User: A phenylalanine on a helix of this bacterial FeoA domain protein offers an aromatic ring to a binder, next to a largely hydrophobic strand. What does a nanobody need to fit there?

Target sequence: MTLAEAKEGKHFIVTATRSDEVTMQAVRFGIGEGARIGIAKNIKGGPVIIALNEMELAVGRDVAFQIDVSEVG

Starting nanobody: DVQLQESGGGLVQAGGSLRLSCAASGSNYIISSMGWWRQAPGKEREFVARIINFRDTDLADSVKGRFTISIDSAENTLALQMNRLKPEDTAVYYCFAKSGSDYWGQGTQVTVSS

Modelled complex:
């Protein structure tokens, strides 16, 4: 699934990023392949707010659709 | 790309309060920090407040103790609560967001009368 569909309150691992531009952005912010993230907020029509380590990031929907994630069981 | 839209500016008497809001729209961005700058007539744009990595706040010395910056999680907006306003706070207030590049709103006028 993509980050855009990830549910609030759950944790995920980033498994892929789909374009060079999204990959560069993701790596710059520490959410490239292998990153573990939580979902703080995911309201349709707005950004996905993710949590990692001691920070939060706002990820726009077009970027979120290009980040593949897998739920951590 | 991200578009920033400020709201909440206006005219207020000295000693009064205003709350500014900034909404981010668009779809192709990752934002790590947001904040406020202001520009009074004939002056350079100056830093007011920011939230770094959506955790750490930083305020200019001239507004510490009077202004508070926060994220409204219900509306996903950046807010600037301005209390005990002074005439020297009169300026256009700009929202900014850091996303690899810097993005700026169009500004909202705050006027503090004596």
């Amino acid at each position: 699934m993509t980050l855009a569909e990830a549910k609030e309150g759950k944790h995920f691992i980033v498994t892929a990023t789909r374009s060079d531009e999204v990959t560069m952005q993701a790596v710059r912010f520490g959410i490239g392949e292998g990153a573990r993230i939580g979902i703080a907020k995911n309201i349709k029509g707005g950004p996905v707010i993710i949590a990692l380590n001691e920070m939060e990031l706002a990820v726009g929907r077009d970027v979120a659709f290009q980040i593949d994630v897998s739920e951590v069981g | 790309d991200v578009q920033l839209q400020e709201s909440g500016g206006g005219l207020v008497q000295a000693g009064g309060s205003l709350r500014l809001s900034c909404a981010a729209s668009g779809s192709n961005y990752i934002i790590s920090s947001m904040g406020w700058w202001r520009q009074a007539p004939g002056k350079e744009r100056e830093f007011v407040a920011r939230i770094i990595n959506f955790r750490d706040t930083d305020l200019a010395d001239s507004v510490k103790g009077r202004f508070t910056i926060s994220i409204d999680s219900a509306e996903n907006t950046l807010a600037l609560q301005m209390n005990r306003l002074k005439p020297e706070d009169t300026a256009v207030y700009y929202c900014f967001a850091k996303s690899g590049s810097d993005y700026w709103g169009q500004g909202t006028q705050v006027t503090v009368s004596s």

Reply: The structures and the direction of every binding change are computed, and no measurement confirms them. Numbering runs sequentially along each chain, with no antibody scheme. Mutated residues are always the nanobody's, and their contact partners are the target's.

User: What does Asn28→Ser do in CDR1?

Reply: Asn28 only grazes Gln25, Asp62 and Val63. The variant ranks about level with the start, which remains the working design. Serine still brushes Asp62 and Val63, so little seems to change.

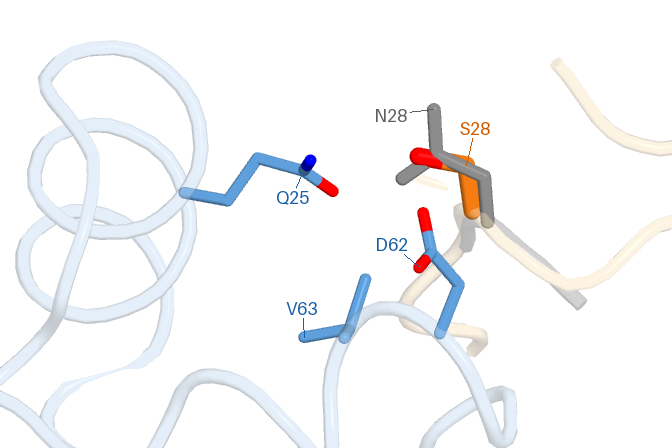
Asn28→Ser near Gln25, Asp62 and Val63, with the old side chain gray, the new one orange and target residues blue. These views use one predicted model apiece and draw its polar contacts as dashes; the discussion ignores those that don't recur across predictions.

User: And Ser27→Asn, Asn53→Arg and Arg55→Tyr together?

Reply: Ser27 hydrogen-bonds along Arg61 to Val63. In CDR2, Asn53 touches Met55 and bonds to the Glu56 backbone, while Arg55 bonds to that of Glu54. The variant comes out behind in the prediction. It has no reliable pose, leaving the cause open.

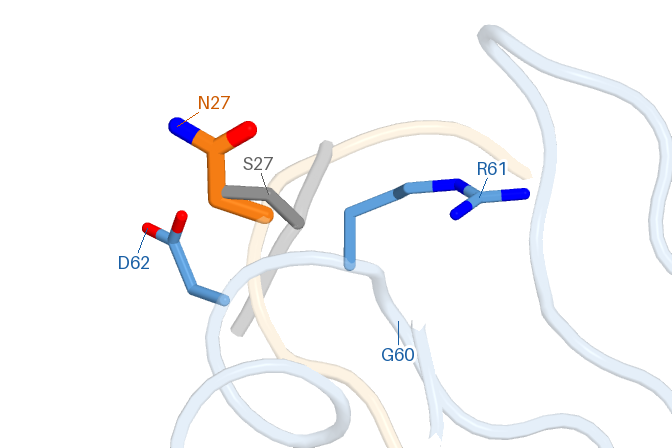
Ser27→Asn, overlaid on the earlier pose near Gly60, Arg61 and Asp62.

User: What about Tyr29→Phe in CDR1?

Reply: Tyr29 rests on Pro47 and Gly60, with a backbone bond to Gly60. The mutation is computed to be neutral and is not kept. Phenylalanine makes the same contacts, suggesting the hydroxyl is dispensable.

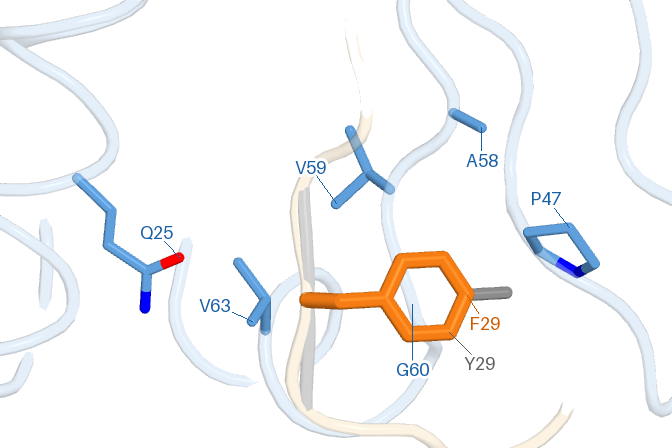
Tyr29→Phe beside Pro47 and Gly60.

User: And Asn53→Phe?

Reply: Asn53 lies against Met55 and bonds to the Glu56 backbone. This variant ranks better and becomes the working design. The ring keeps those contacts and reaches Leu57, probably covering hydrophobic strand surface better than an amide can.

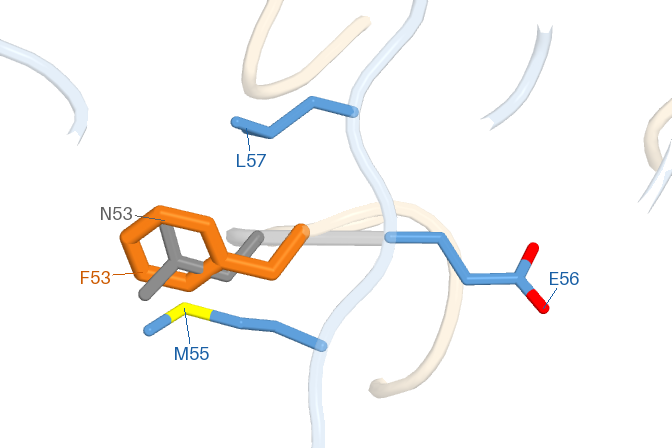
Asn53→Phe along Met55, Glu56 and Leu57.

User: How does Ile30→Phe fare?

Reply: Ile30, in CDR1, nestles between the target's helices and strand, against Gln25, Phe29, Leu57, Val59 and Val63. The variant scores below the working design. The ring also reaches the target's Ala26, Ile31 and Ile67, but may crowd the pocket: more contact need not mean a better fit.

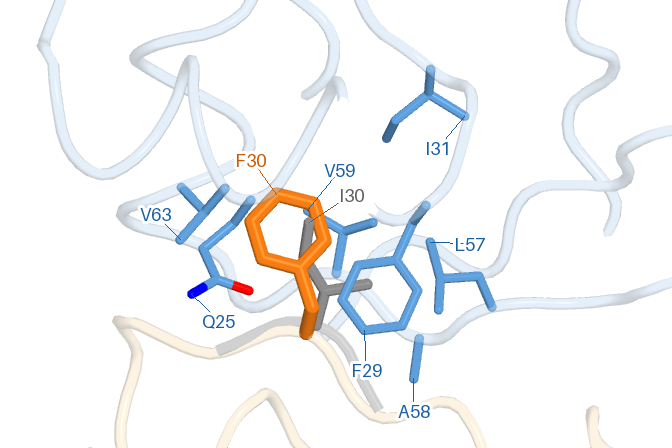
Ile30→Phe among the target's Phe29, Leu57, Val59 and Val63.

User: What about Tyr29→Phe with Ile31→Phe and Ile52→Arg?

Reply: Tyr29 sits on Pro47 and Gly60, Ile31 bonds backbone to backbone with Ala58, and Ile52, in CDR2, has no steady contact. The variant comes out far ahead in the prediction and is the new working design.

The binder's Phe29 adds Ala58, Phe31 keeps the backbone bond, and Arg52 just brushes Glu56. Binder Phe53 trades Met55 and its backbone bond for packing against Ile49, Glu56 and Ala58. The loops may settle better over the strand, but no single mutation can be credited.

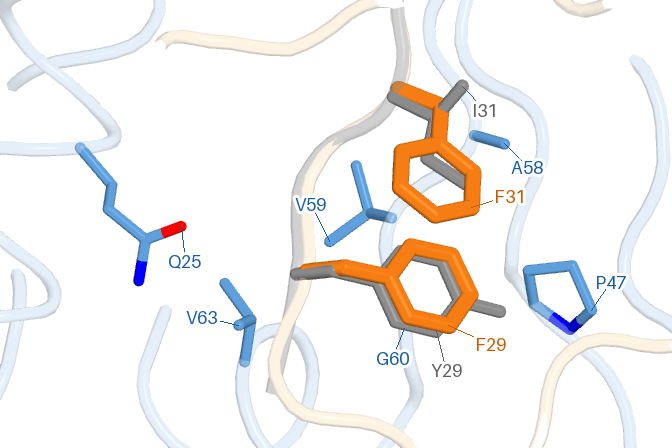
Tyr29→Phe and Ile31→Phe near Pro47, Ala58 and Gly60.

User: And Phe29→Leu, Ile30→Thr and Arg55→Leu?

Reply: The binder's Phe29 covers Pro47, Ala58 and Gly60, and Ile30 fills the pocket. Arg55 now lies against Glu54 and Glu56 and bonds to the target's Asn53 backbone. The combination is computed to be strongly unfavorable. No dependable pose emerges; losing the ring, pocket packing or positive charge could each contribute.

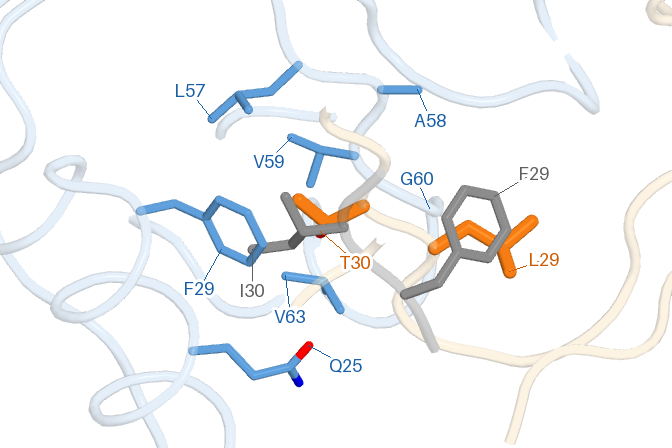
Ile30→Thr and Phe29→Leu, overlaid on the earlier pose near Leu57, Val59 and Gly60.

User: What does Phe29→His do alone?

Reply: That ring leans on Pro47, Ala58 and Gly60. The variant ranks far worse. Histidine keeps the Gly60 backbone bond but none of the packing, and the binder's Asn28 loses the side-chain bonds it now makes to Glu21 and Gln25. This patch seems to prefer a larger, more hydrophobic ring.

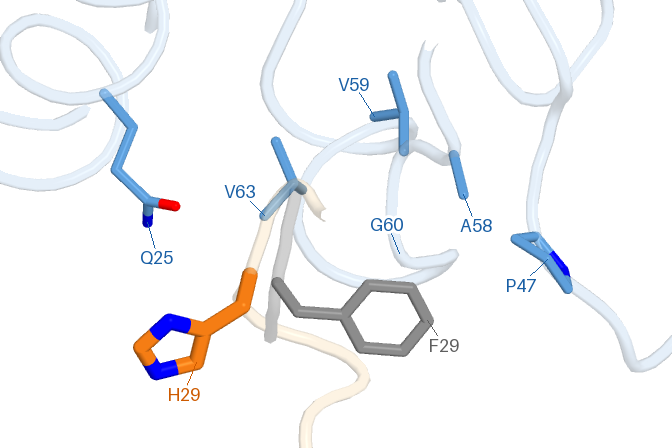
Phe29→His beside Pro47, Ala58 and Gly60.

User: How about Phe31→Leu, Ser32→Gly and Phe54→Leu?

Reply: Phe31 bonds to the Ala58 backbone, and Ser32 skims the target's Phe29, Glu56 and Leu57. Phe54, in CDR2, spans Ala40, Lys41, Ile49 and Glu56. The variant scores far below the working design. Leu31 keeps its bond and Gly32 hardly touches anything, while Leu54 retains only Lys41. That lost coverage is a plausible cause, though not isolated.

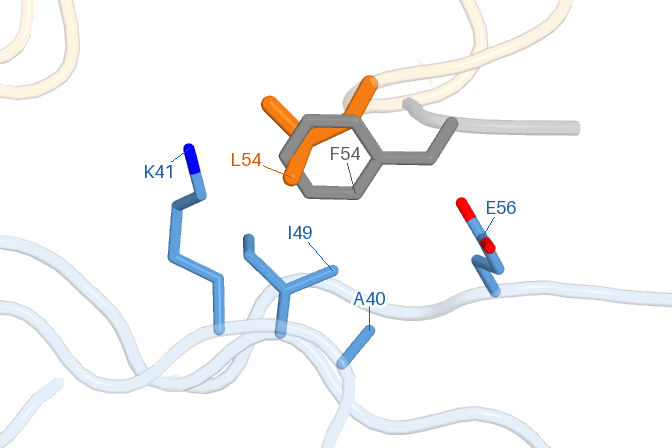
Phe54→Leu near Ala40, Lys41, Ile49 and Glu56.

User: And Asn28→Ser, Ile30→Gly and Arg55→Glu?

Reply: Asn28 bonds to Glu21 and Gln25, Ile30 occupies the pocket, and Arg55 lies by Glu54 and Glu56. The variant comes out far behind in the prediction. Its pose is uncertain, but glycine would empty the pocket and glutamate would face like charges.

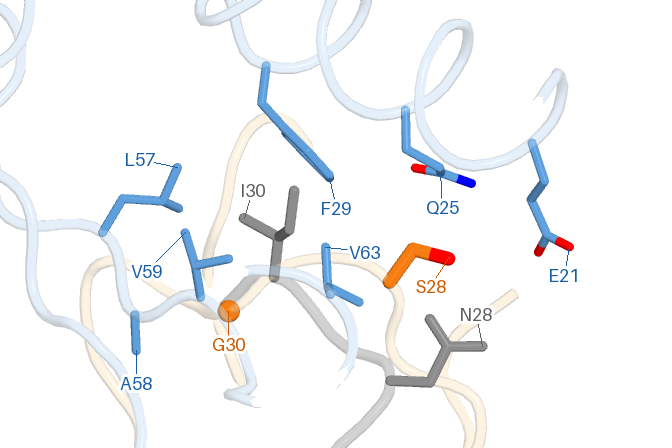
Ile30→Gly and Asn28→Ser near Glu21, Gln25, Leu57 and Val59.

User: What of Phe29→Val, Ile30→Val and Phe31→Arg?

Reply: The original residues cover Pro47, fill the pocket and bond to Ala58, respectively. Together the mutations rank far worse. Val29 keeps only its backbone bond, Val30 stops packing against Gln25 and Val63, and Arg31 adds packing on Ala58. The valines may be too small.

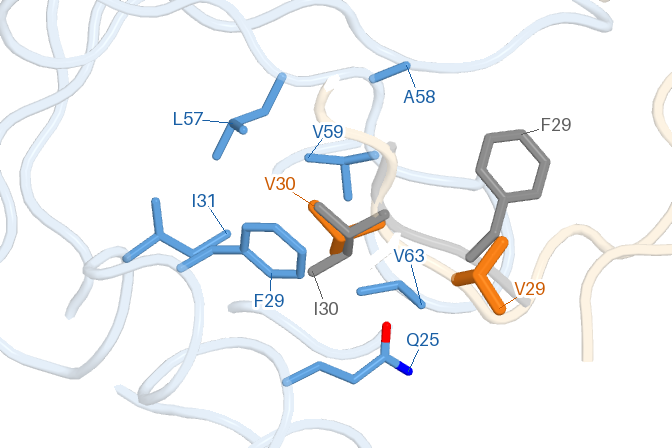
Ile30→Val and Phe29→Val near Gln25, Leu57, Val59 and Val63.

User: What if Phe53→Asn restores the starting residue?

Reply: Phe53 lies across Ile49, Glu56, Leu57 and Ala58. The reversal is computed to be strongly unfavorable. No reliable pose remains, which supports the idea that this ring anchors CDR2.

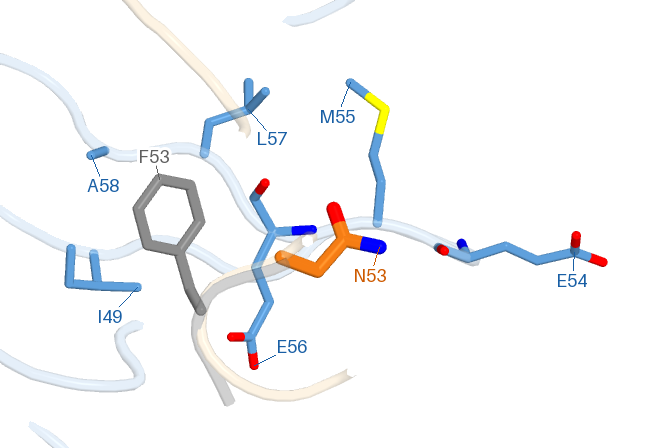
Phe53→Asn, overlaid on the earlier pose near Ile49, Glu56, Leu57 and Ala58.

User: And Ser99→Phe in CDR3?

Reply: Ser99 lightly touches the target's Phe29. The variant scores far below the working design. Without a trustworthy pose the reason is unclear, though there may be no room for a ring.

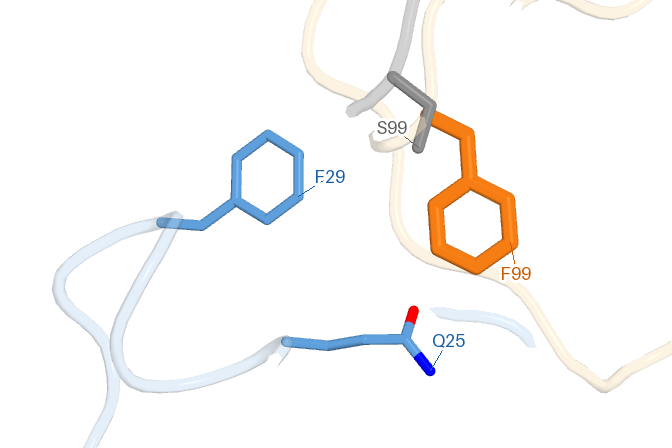
Ser99→Phe near the target's Gln25 and Phe29.

User: How do Phe29→Ile, Phe31→Ile and Phe54→Asn fare?

Reply: The binder's Phe29 covers Pro47, Ala58 and Gly60, Phe31 bonds to Ala58, and Phe54 stretches from Ala40 to Glu56. The variant ranks far worse. Both isoleucines make only backbone bonds, and Asn54 touches only Glu56. Lost aromatic packing is the likely cost.

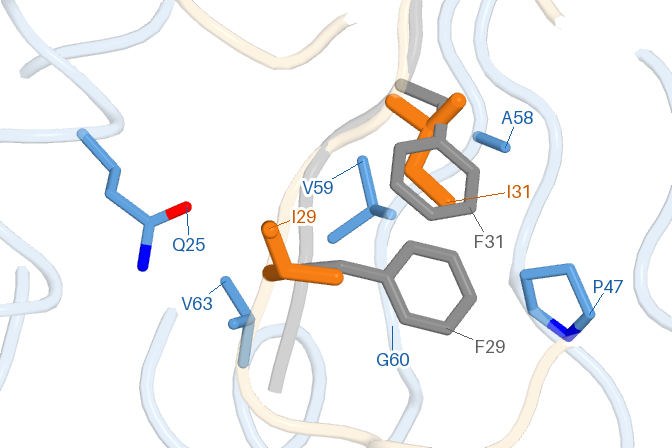
Phe29→Ile and Phe31→Ile near Pro47, Ala58 and Gly60.

User: And Asn28→His, Ile30→Ala and Ser99→Leu?

Reply: Asn28 bonds to Glu21 and Gln25, Ile30 sits in the pocket, and Ser99 grazes the target's Phe29. This set comes out far behind in the prediction. It cannot be placed reliably; an underfilled pocket is one of several possible causes.

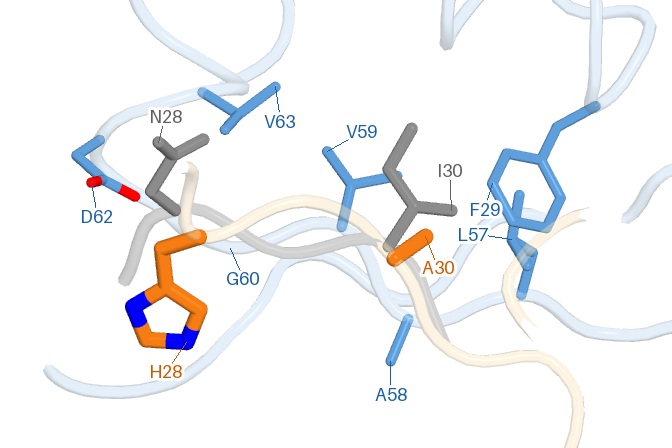
Ile30→Ala and Asn28→His near the target's Phe29, Leu57, Asp62 and Val63.

User: What about Arg55→Gly?

Reply: Arg55 reaches the target's Asn53 backbone, Glu54 and Glu56. The mutation is computed to be strongly unfavorable. The pose becomes uncertain, perhaps because glycine removes a positive charge beside acidic residues and loosens the loop.

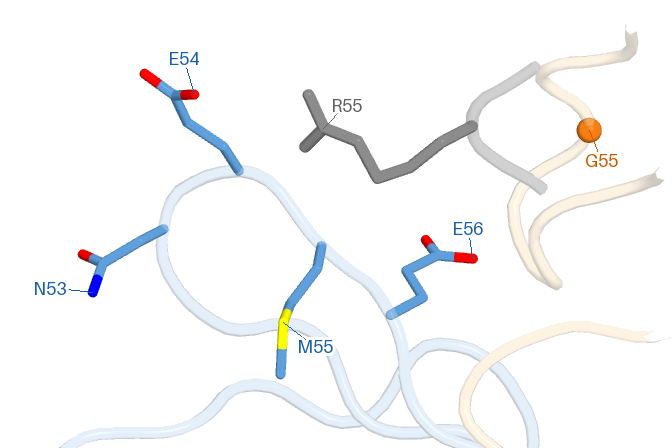
Arg55→Gly, overlaid on the earlier pose near the target's Asn53, Glu54 and Glu56.

User: And Phe31→Tyr?

Reply: Phe31 holds Ala58 through its backbone alone. The variant ranks far worse. Tyrosine keeps that bond and adds packing on Ala58, so its own contacts do not explain the result. The hydroxyl may shift CDR1, since the binder's Phe29 leaves Pro47 and Asn28 loses its bonds to Glu21 and Gln25.

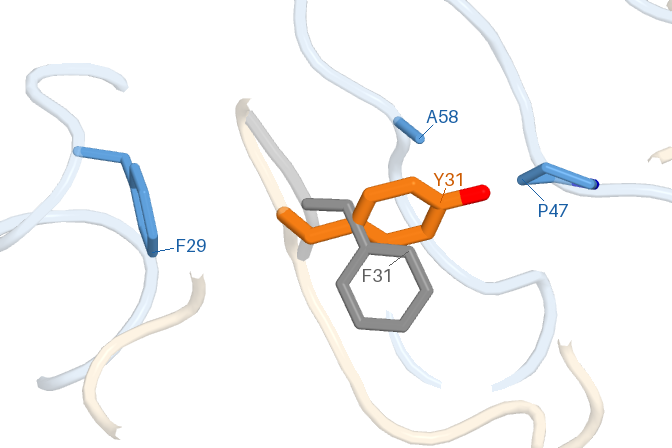
Phe31→Tyr near the target's Phe29, Pro47 and Ala58.

User: What about Asn28→Ser, Arg55→Glu and Ser101→Arg?

Reply: Asn28 bonds to Glu21 and Gln25, Arg55 lies by Glu54 and Glu56, and Ser101, in CDR3, has no steady partner. The variant scores far below the working design. Ser28 bonds to Asp62 instead, and neither Glu55 nor Arg101 makes lasting contact. Charge repulsion at position 55 is plausible, but not isolated.

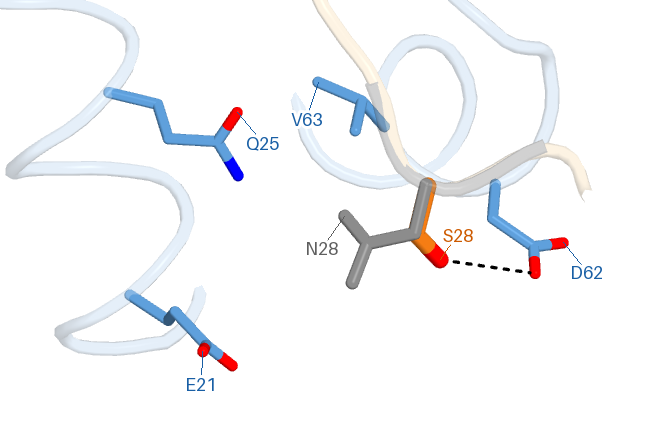
Asn28→Ser near Glu21, Gln25, Asp62 and Val63.

User: Which design is best overall?

Reply: The one carrying Tyr29→Phe, Ile31→Phe, Ile52→Arg and Asn53→Phe. It ranks far better than the start, with a confidently predicted interface.

Final sequence: DVQLQESGGGLVQAGGSLRLSCAASGSNFIFSSMGWWRQAPGKEREFVARIRFFRDTDLADSVKGRFTISIDSAENTLALQMNRLKPEDTAVYYCFAKSGSDYWGQGTQVTVSS

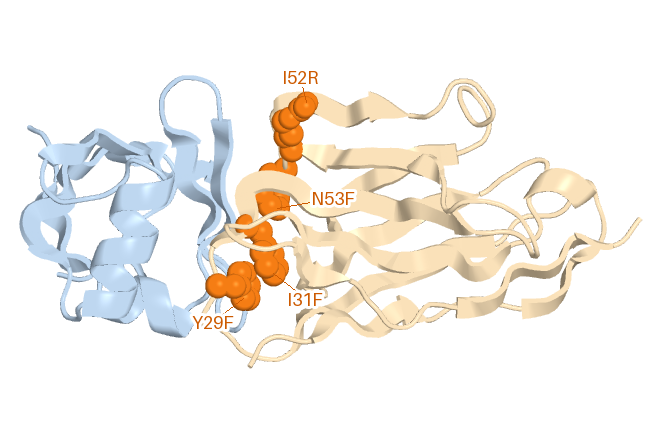
The whole final complex, with the target pale blue, the binder pale orange and side chains that differ from the start as orange spheres.

User: So what does this target want from a binder?

Reply: The predictions favor CDR1 and CDR2 lying along the target's strand, with backbone bonds to Glu56, Ala58 and Gly60 and hydrophobic side chains around them. In CDR1, they favor isoleucine at 30 for the pocket by the target's Phe29, a hydrophobic aromatic ring at 29 over Pro47, and phenylalanine over tyrosine at 31. Binder Ser27 and Asn28 supply polar contacts at the edge.

In CDR2, they favor phenylalanine at 53 and arginine at 55 beside the target's glutamates. Phenylalanine at 54 also looks useful, though it is only changed in combinations, and the separate contribution of Arg52 is unknown.

They disfavor a ring at binder position 30 or 99, histidine at 29, asparagine at 53 and glycine at 55. With less certainty, they also argue against shrinking Ile30 or putting an acidic residue at 55.